Scientist: The target is a STAS domain-containing protein from a Gammaproteobacteria bacterium: MSGIDDADCISAMNSQLSEGAVTRAEIVRTGEARYQVSGDLVFATVPALLQKAAPLLAQSRVVTLDLAAVGHCDSAGLALLLEWVATGASVGQRISFLNIPEALVGIARLSNAESLLPTA

The starting nanobody, numbered sequentially along its chain, is: QVQLVETGGGLVQAGGSLRLSCAASGNIFSIDIMGWFRQAPGKQRELVAAITSGGITIYADSVKGRFTISRDNTKGSVYLQMNSLKPEDTAVYYCAAFEISRTGTLSAYWGRGTQVTVSS

Colleague: Every structure and binding outcome here is a computational prediction, not a measurement.

Scientist: Is T52W with I100L a favourable change to the starting binder?

Colleague: No, it is predicted to be strongly unfavourable. Originally, T52 in CDR2 packs against target A108, while the binder's I100 in CDR3 meets target V105 and makes a backbone hydrogen bond with target R109. The variant has no reliable pose. Tryptophan may be too bulky, but the edits cannot be judged separately. The starting design remains the template.

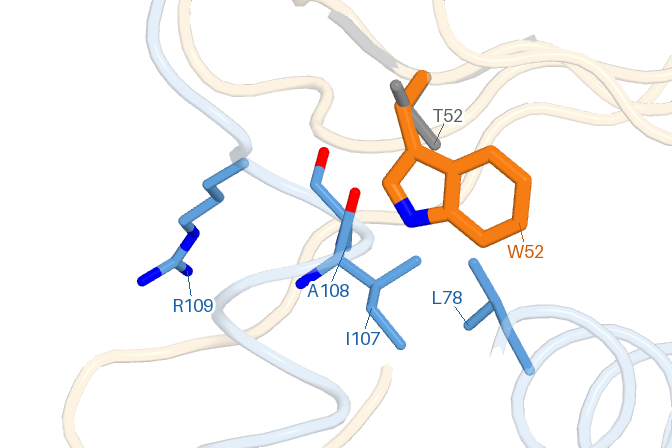
T52W on the template's pose near target L78, I107, A108 and R109, with the old side chain gray, the new one orange and target residues blue. In every panel, a dashed line is a polar contact in that particular model; the discussion ignores those that don't recur across predictions.

Scientist: Is the F98Y and A108L variant an upgrade or a downgrade?

Colleague: A large predicted downgrade. In CDR3, F98 rests against target L82 and V85, and the binder's A108 grazes that valine. No convincing complex emerges after the edits. A hydroxyl may suit this greasy patch poorly, or leucine may crowd it.

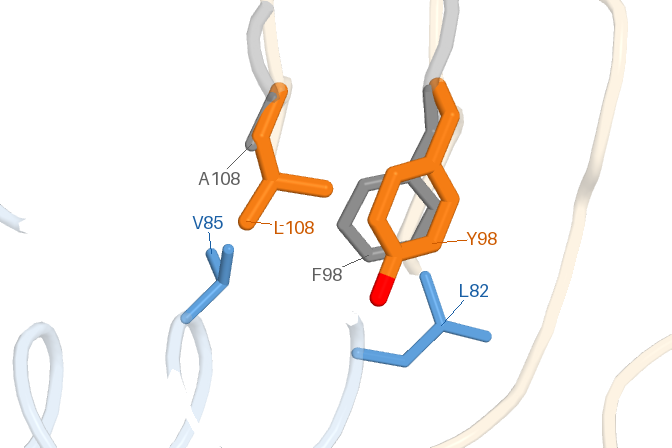
F98Y and A108L on the template's pose, beside target L82 and V85.

Scientist: Do S53F and S101L leave affinity intact?

Colleague: No, predicted affinity drops sharply. S53 in CDR2 only brushes target A108 and R109, and S101 in CDR3 brushes R109. The variant cannot be placed with confidence, and such light contacts do not explain the loss.

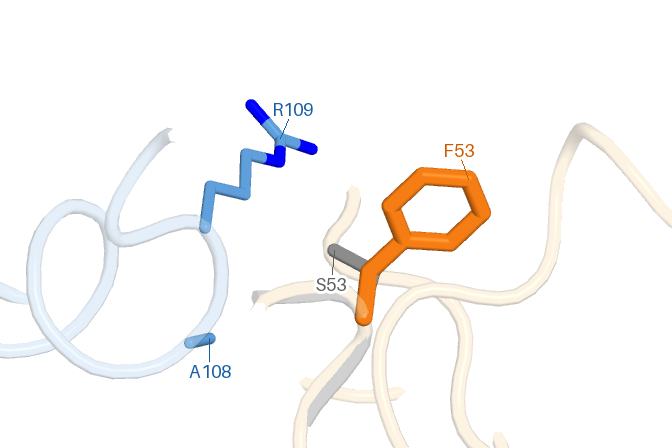
S53F on the template's pose, beside target A108 and R109.

Scientist: Characterise the effect of T52M with I56Y.

Colleague: Unfavourable: modelled binding suffers badly. In the template these CDR2 residues cover neighbouring spots, T52 on target A108 and I56 on target I107 and L110. The variant's pose is uncertain. Both replacements are larger, so crowding is plausible.

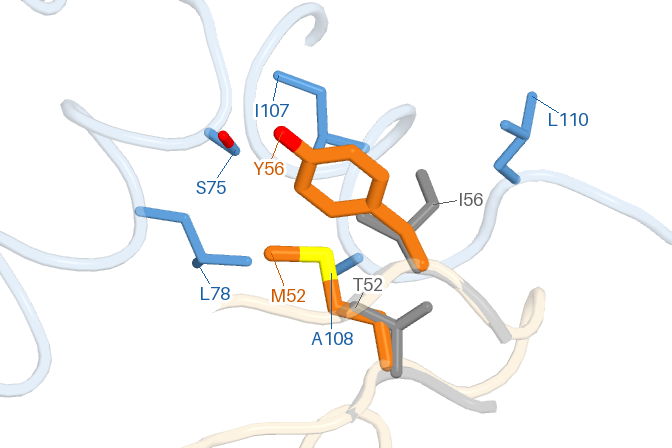
T52M and I56Y on the template's pose, near target S75, L78, I107, A108 and L110.

Scientist: Would you call A50V with S107I favourable?

Colleague: Yes, it is predicted to be favourable, and this variant becomes the template. A50 in CDR2 hardly reaches target L82, whereas valine packs against it. Binder position 107 in CDR3 has no steady target contact before or after. Valine's extra methyl groups probably fill a hydrophobic gap, though S107I could contribute indirectly.

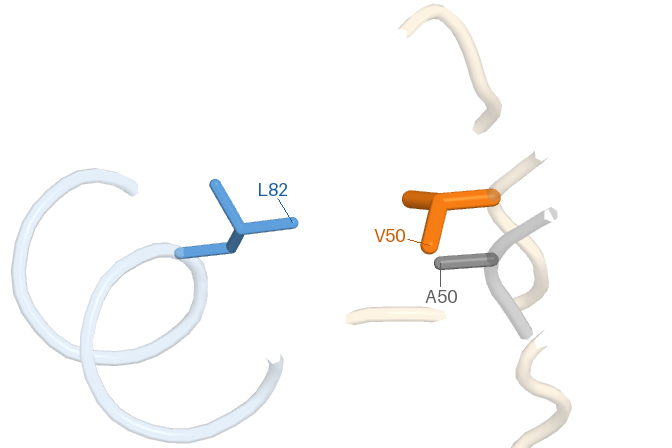
A50V beside target L82.

Scientist: Do I58L and L106G make an upgrade or a downgrade?

Colleague: A steep downgrade in the prediction, with no dependable pose. I58 in CDR2 lies against target S75 and A79, and L106 in CDR3 against target F97. Glycine removes that hydrophobic side chain and may loosen the loop, while leucine's different branching may fit less well at 58.

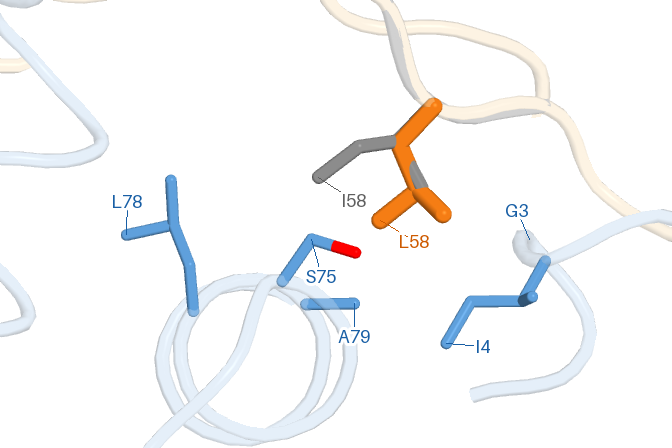
I58L on the template's pose, near target G3, I4, S75, L78 and A79.

Scientist: Does affinity stay intact with S53I and T105G?

Colleague: Predicted affinity actually increases, so both edits join the template. In the outgoing template, S53 hydrogen-bonds to the backbone of target A108. Isoleucine gives that up and packs against target R109, whose long aliphatic stem can support a nonpolar neighbour. Binder position 105 in CDR3 skims target F97 and I100 as either threonine or glycine. The new packing is a likely contributor, but it is not isolated from the glycine edit.

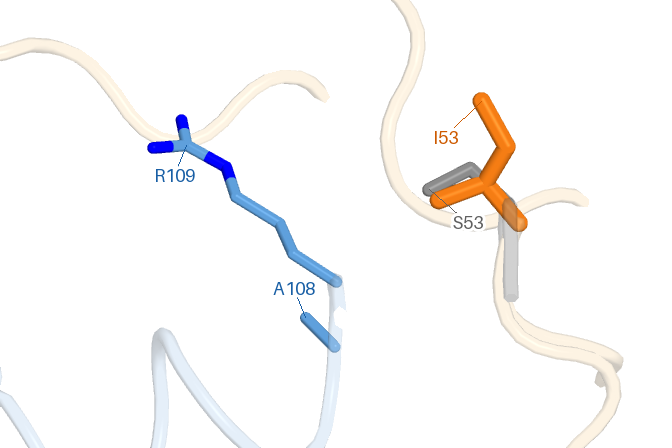
S53I beside target A108 and R109.

Scientist: How would you characterise F98L with L106H?

Colleague: Very unfavourable for predicted binding. The template has F98 on target L82 and L106 on target F97, but the variant finds no clear binding position. One edit shrinks a hydrophobic contact and the other makes one more polar, and either could be costly.

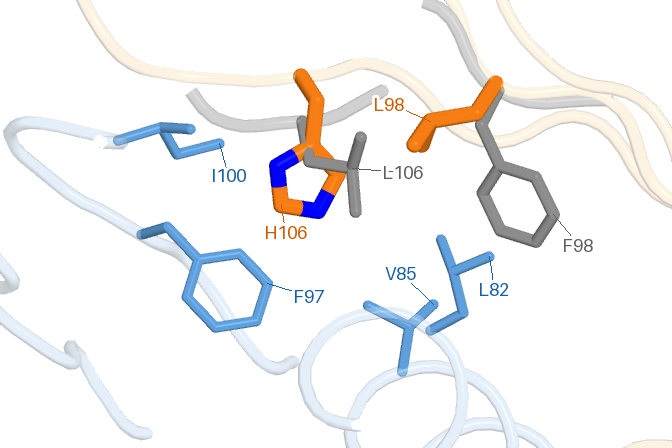
L106H and F98L on the template's pose, near target L82, V85, F97 and I100.

Scientist: Is D32P with F98Y a favourable change?

Colleague: No, the computed result is much worse, and the pose is unreliable. D32 in CDR1 packs against target R109 and forms a salt bridge with it. Proline cannot supply that charge and also constrains the backbone. F98Y again alters the ring that meets target L82, so the missing charge may be only part of the cause.

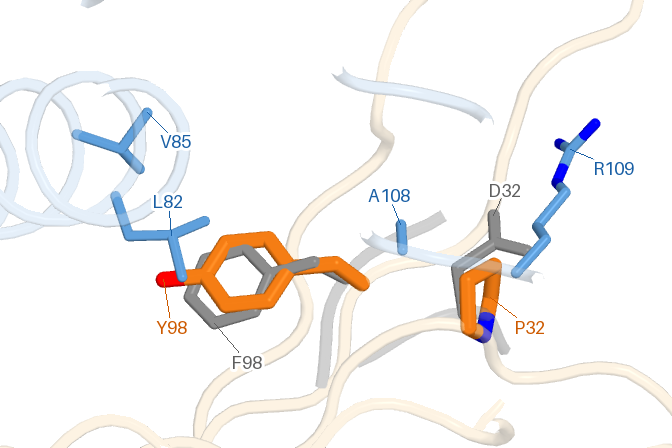
F98Y and D32P on the template's pose, near target L82, V85, A108 and R109.

Scientist: Upgrade or downgrade for T52N with I56L?

Colleague: A major predicted downgrade. The template's T52 sits on target A108 and its I56 on target I107, while the variant has no trustworthy pose. Asparagine lacks threonine's methyl group and branching, which may matter against alanine, although this pair cannot show which edit is responsible.

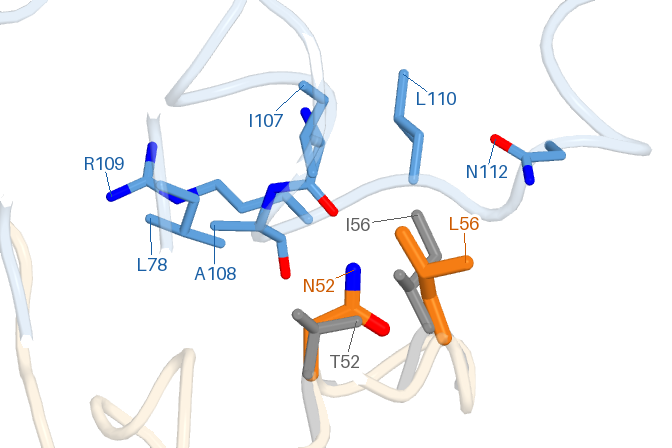
T52N and I56L on the template's pose, near target L78, I107, A108, R109, L110 and N112.

Scientist: Do I100Y and G104N preserve affinity?

Colleague: No, expected affinity falls a long way. In the template, the binder's I100 packs on target V105 and bonds through its backbone to target R109. G104, also in CDR3, shares a backbone hydrogen bond with the target's I100. The variant's placement is unresolved. Tyrosine may be too large here, and asparagine could alter the loop's shape.

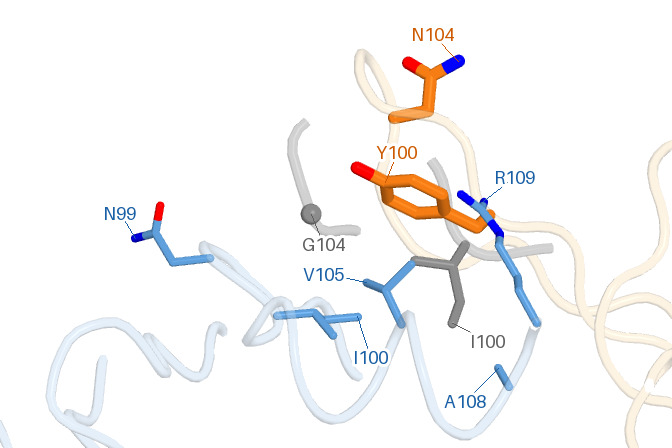
I100Y and G104N on the template's pose, near target N99, I100, V105, A108 and R109.

Scientist: Describe the effect of I100V with L106E.

Colleague: Modelled binding suffers severely, with no credible pose. Valine shortens the side chain that meets target V105, and glutamate puts a charge where leucine meets target F97. Burying an unpaired charge is usually expensive, which makes L106E a reasonable suspect.

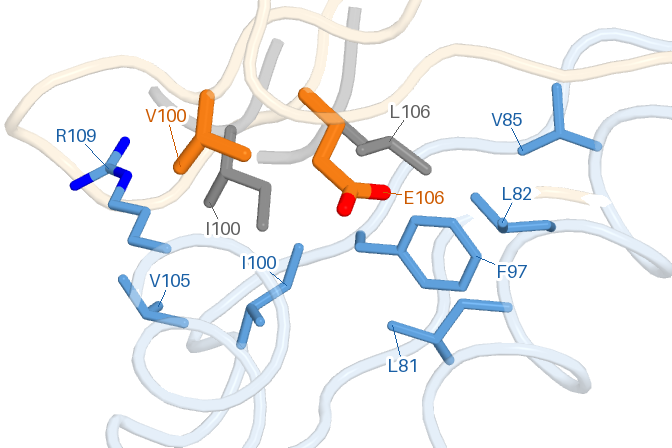
I100V and L106E on the template's pose, near target L81, L82, V85, F97, I100, V105 and R109.

Scientist: Are D32W and L106F favourable together?

Colleague: No, they are predicted to be highly unfavourable. Tryptophan cannot keep D32's salt bridge to target R109, and phenylalanine replaces the leucine against target F97 with a rigid ring. No firm pose results. Hydrophobicity alone may be insufficient at 106, though the lost charge could account for the drop.

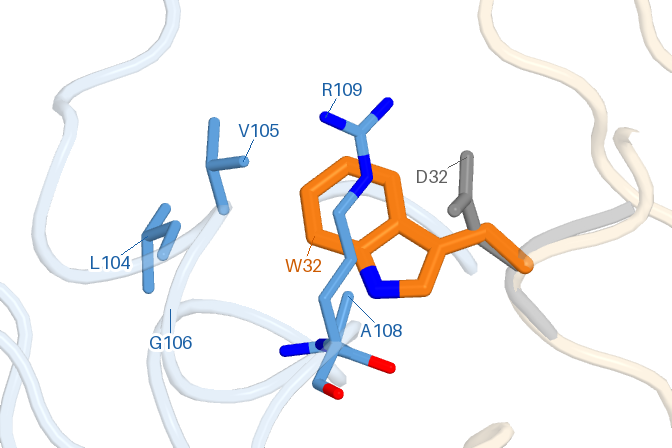
D32W on the template's pose, near target L104, V105, G106, A108 and R109.

Scientist: Is the I56T and A108L variant an upgrade or a downgrade?

Colleague: A large downgrade by prediction, and its pose is doubtful. Threonine offers less nonpolar surface where I56 meets target I107. The binder's A108 lightly touches target V85, and leucine there now features in two poor variants, suggesting limited room without proving it.

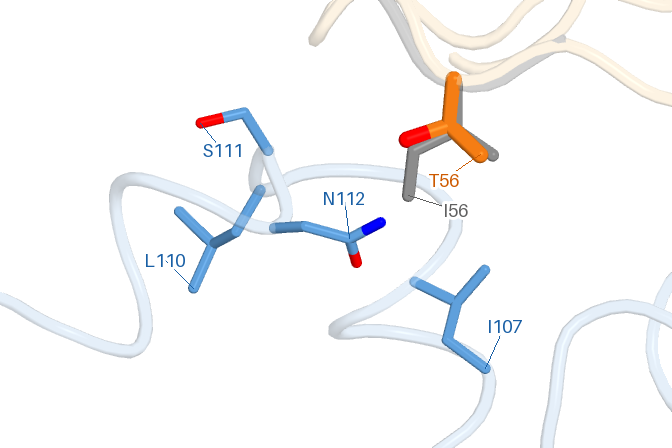
I56T on the template's pose, near target I107, L110, S111 and N112.

Scientist: Is affinity intact after G54S and F98L?

Colleague: No, computed affinity drops heavily, and no pose is well supported. G54 in CDR2 just skirts target A108, R109 and S111, where even serine might be awkward. F98L again removes the ring against target L82. Both leucine and tyrosine at 98 keep appearing in poor variants, so phenylalanine seems the better fit.

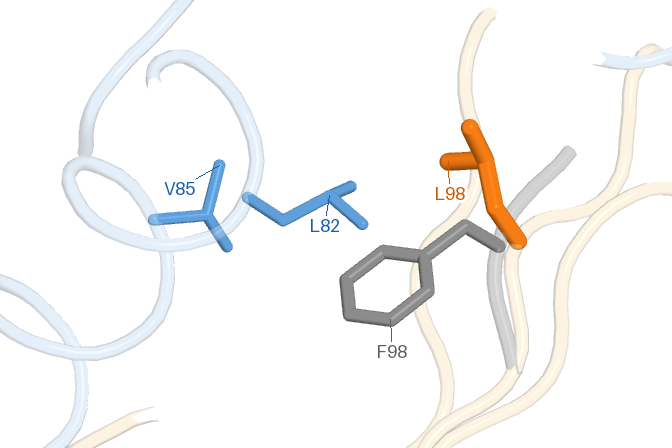
F98L on the template's pose, beside target L82 and V85.

Scientist: Characterise T52D with I100L.

Colleague: Strongly unfavourable for predicted binding, although local contacts survive. D52 still packs on target A108. L100 keeps target V105 and the backbone bond to R109, and also reaches target A108. Elsewhere, framework Q39 loses target S90, I56 loses target I107, and G104 loses its backbone bond to the target's I100. The edits may shift the whole binder, so the edited sites alone give a misleading picture.

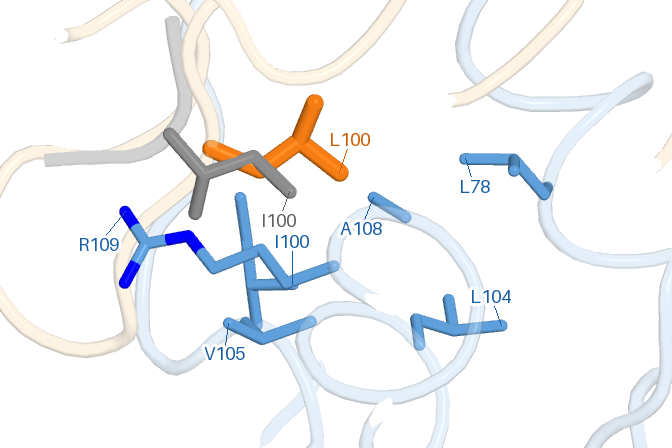
I100L near target L78, I100, L104, V105, A108 and R109.

Scientist: Is I56L with G104R a favourable change?

Colleague: Yes, predicted binding improves, and both edits are kept. L56 only brushes target S75, I107 and N112, where isoleucine packs on I107. R104 gives up glycine's backbone bond and has no steady target contact, and the binder's I100 loses target V105. However, the binder's R102 gains packing and a salt bridge with target E102, and L106 gains target L81. A rearranged CDR3 may explain the gain, though neither edit is isolated. Since I56L also appears in the poor T52N variant, suspicion there shifts toward T52N.

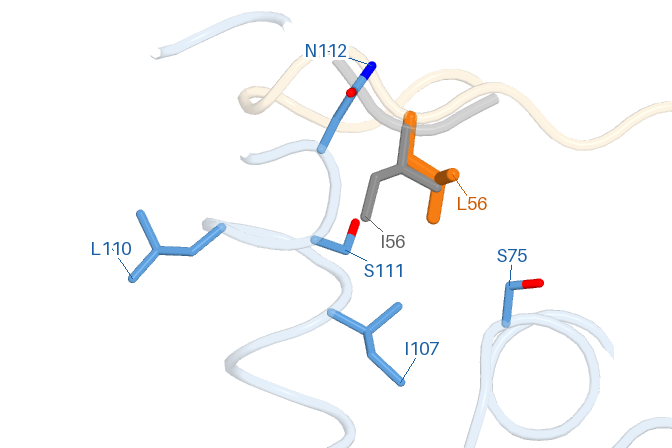
I56L near target S75, I107, L110, S111 and N112.

Scientist: Which design is best overall?

Colleague: The one carrying A50V, S53I, I56L, G104R, T105G and S107I. It is predicted to bind far better than the start, with a confidently modelled interface.

Its sequence is: QVQLVETGGGLVQAGGSLRLSCAASGNIFSIDIMGWFRQAPGKQRELVAVITIGGLTIYADSVKGRFTISRDNTKGSVYLQMNSLKPEDTAVYYCAAFEISRTRGLIAYWGRGTQVTVSS

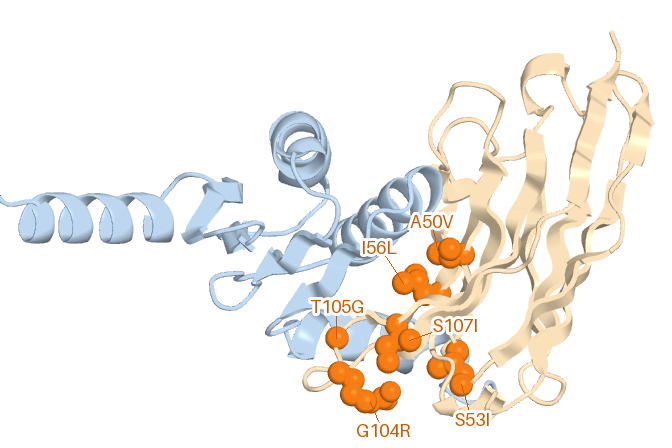
The final complex, with the target pale blue, the binder pale orange and side chains that differ from the start shown as orange spheres.

Scientist: What does this target want from a binder?

Colleague: The predictions favour close hydrophobic packing on its helices. Target L82 is central, met by binder I33, F37, L47, V50, F98 and L106. That last leucine also reaches target L81, V85 and F97. Framework F37, R45 and W110 cover target A86, the L47 backbone bonds to target E83, and I58 covers target S75 and A79.

Around that core, they favour complementary charges, with binder D32 facing target R109 and binder R102 facing target E102. Target R109 also takes packing from I53 and a backbone bond from the binder's I100. At binder position 52, small threonine both packs on target A108 and hydrogen-bonds to its backbone.

Every edit is tried in a pair, so the warnings are tentative. The predictions favour keeping D32, T52, F98, I100 and L106, and avoiding extra bulk at binder 52 and 108 or polar groups at 98 and 106. The gains come with aliphatic side chains at 50, 53 and 56, alongside CDR3 edits that make little direct contact.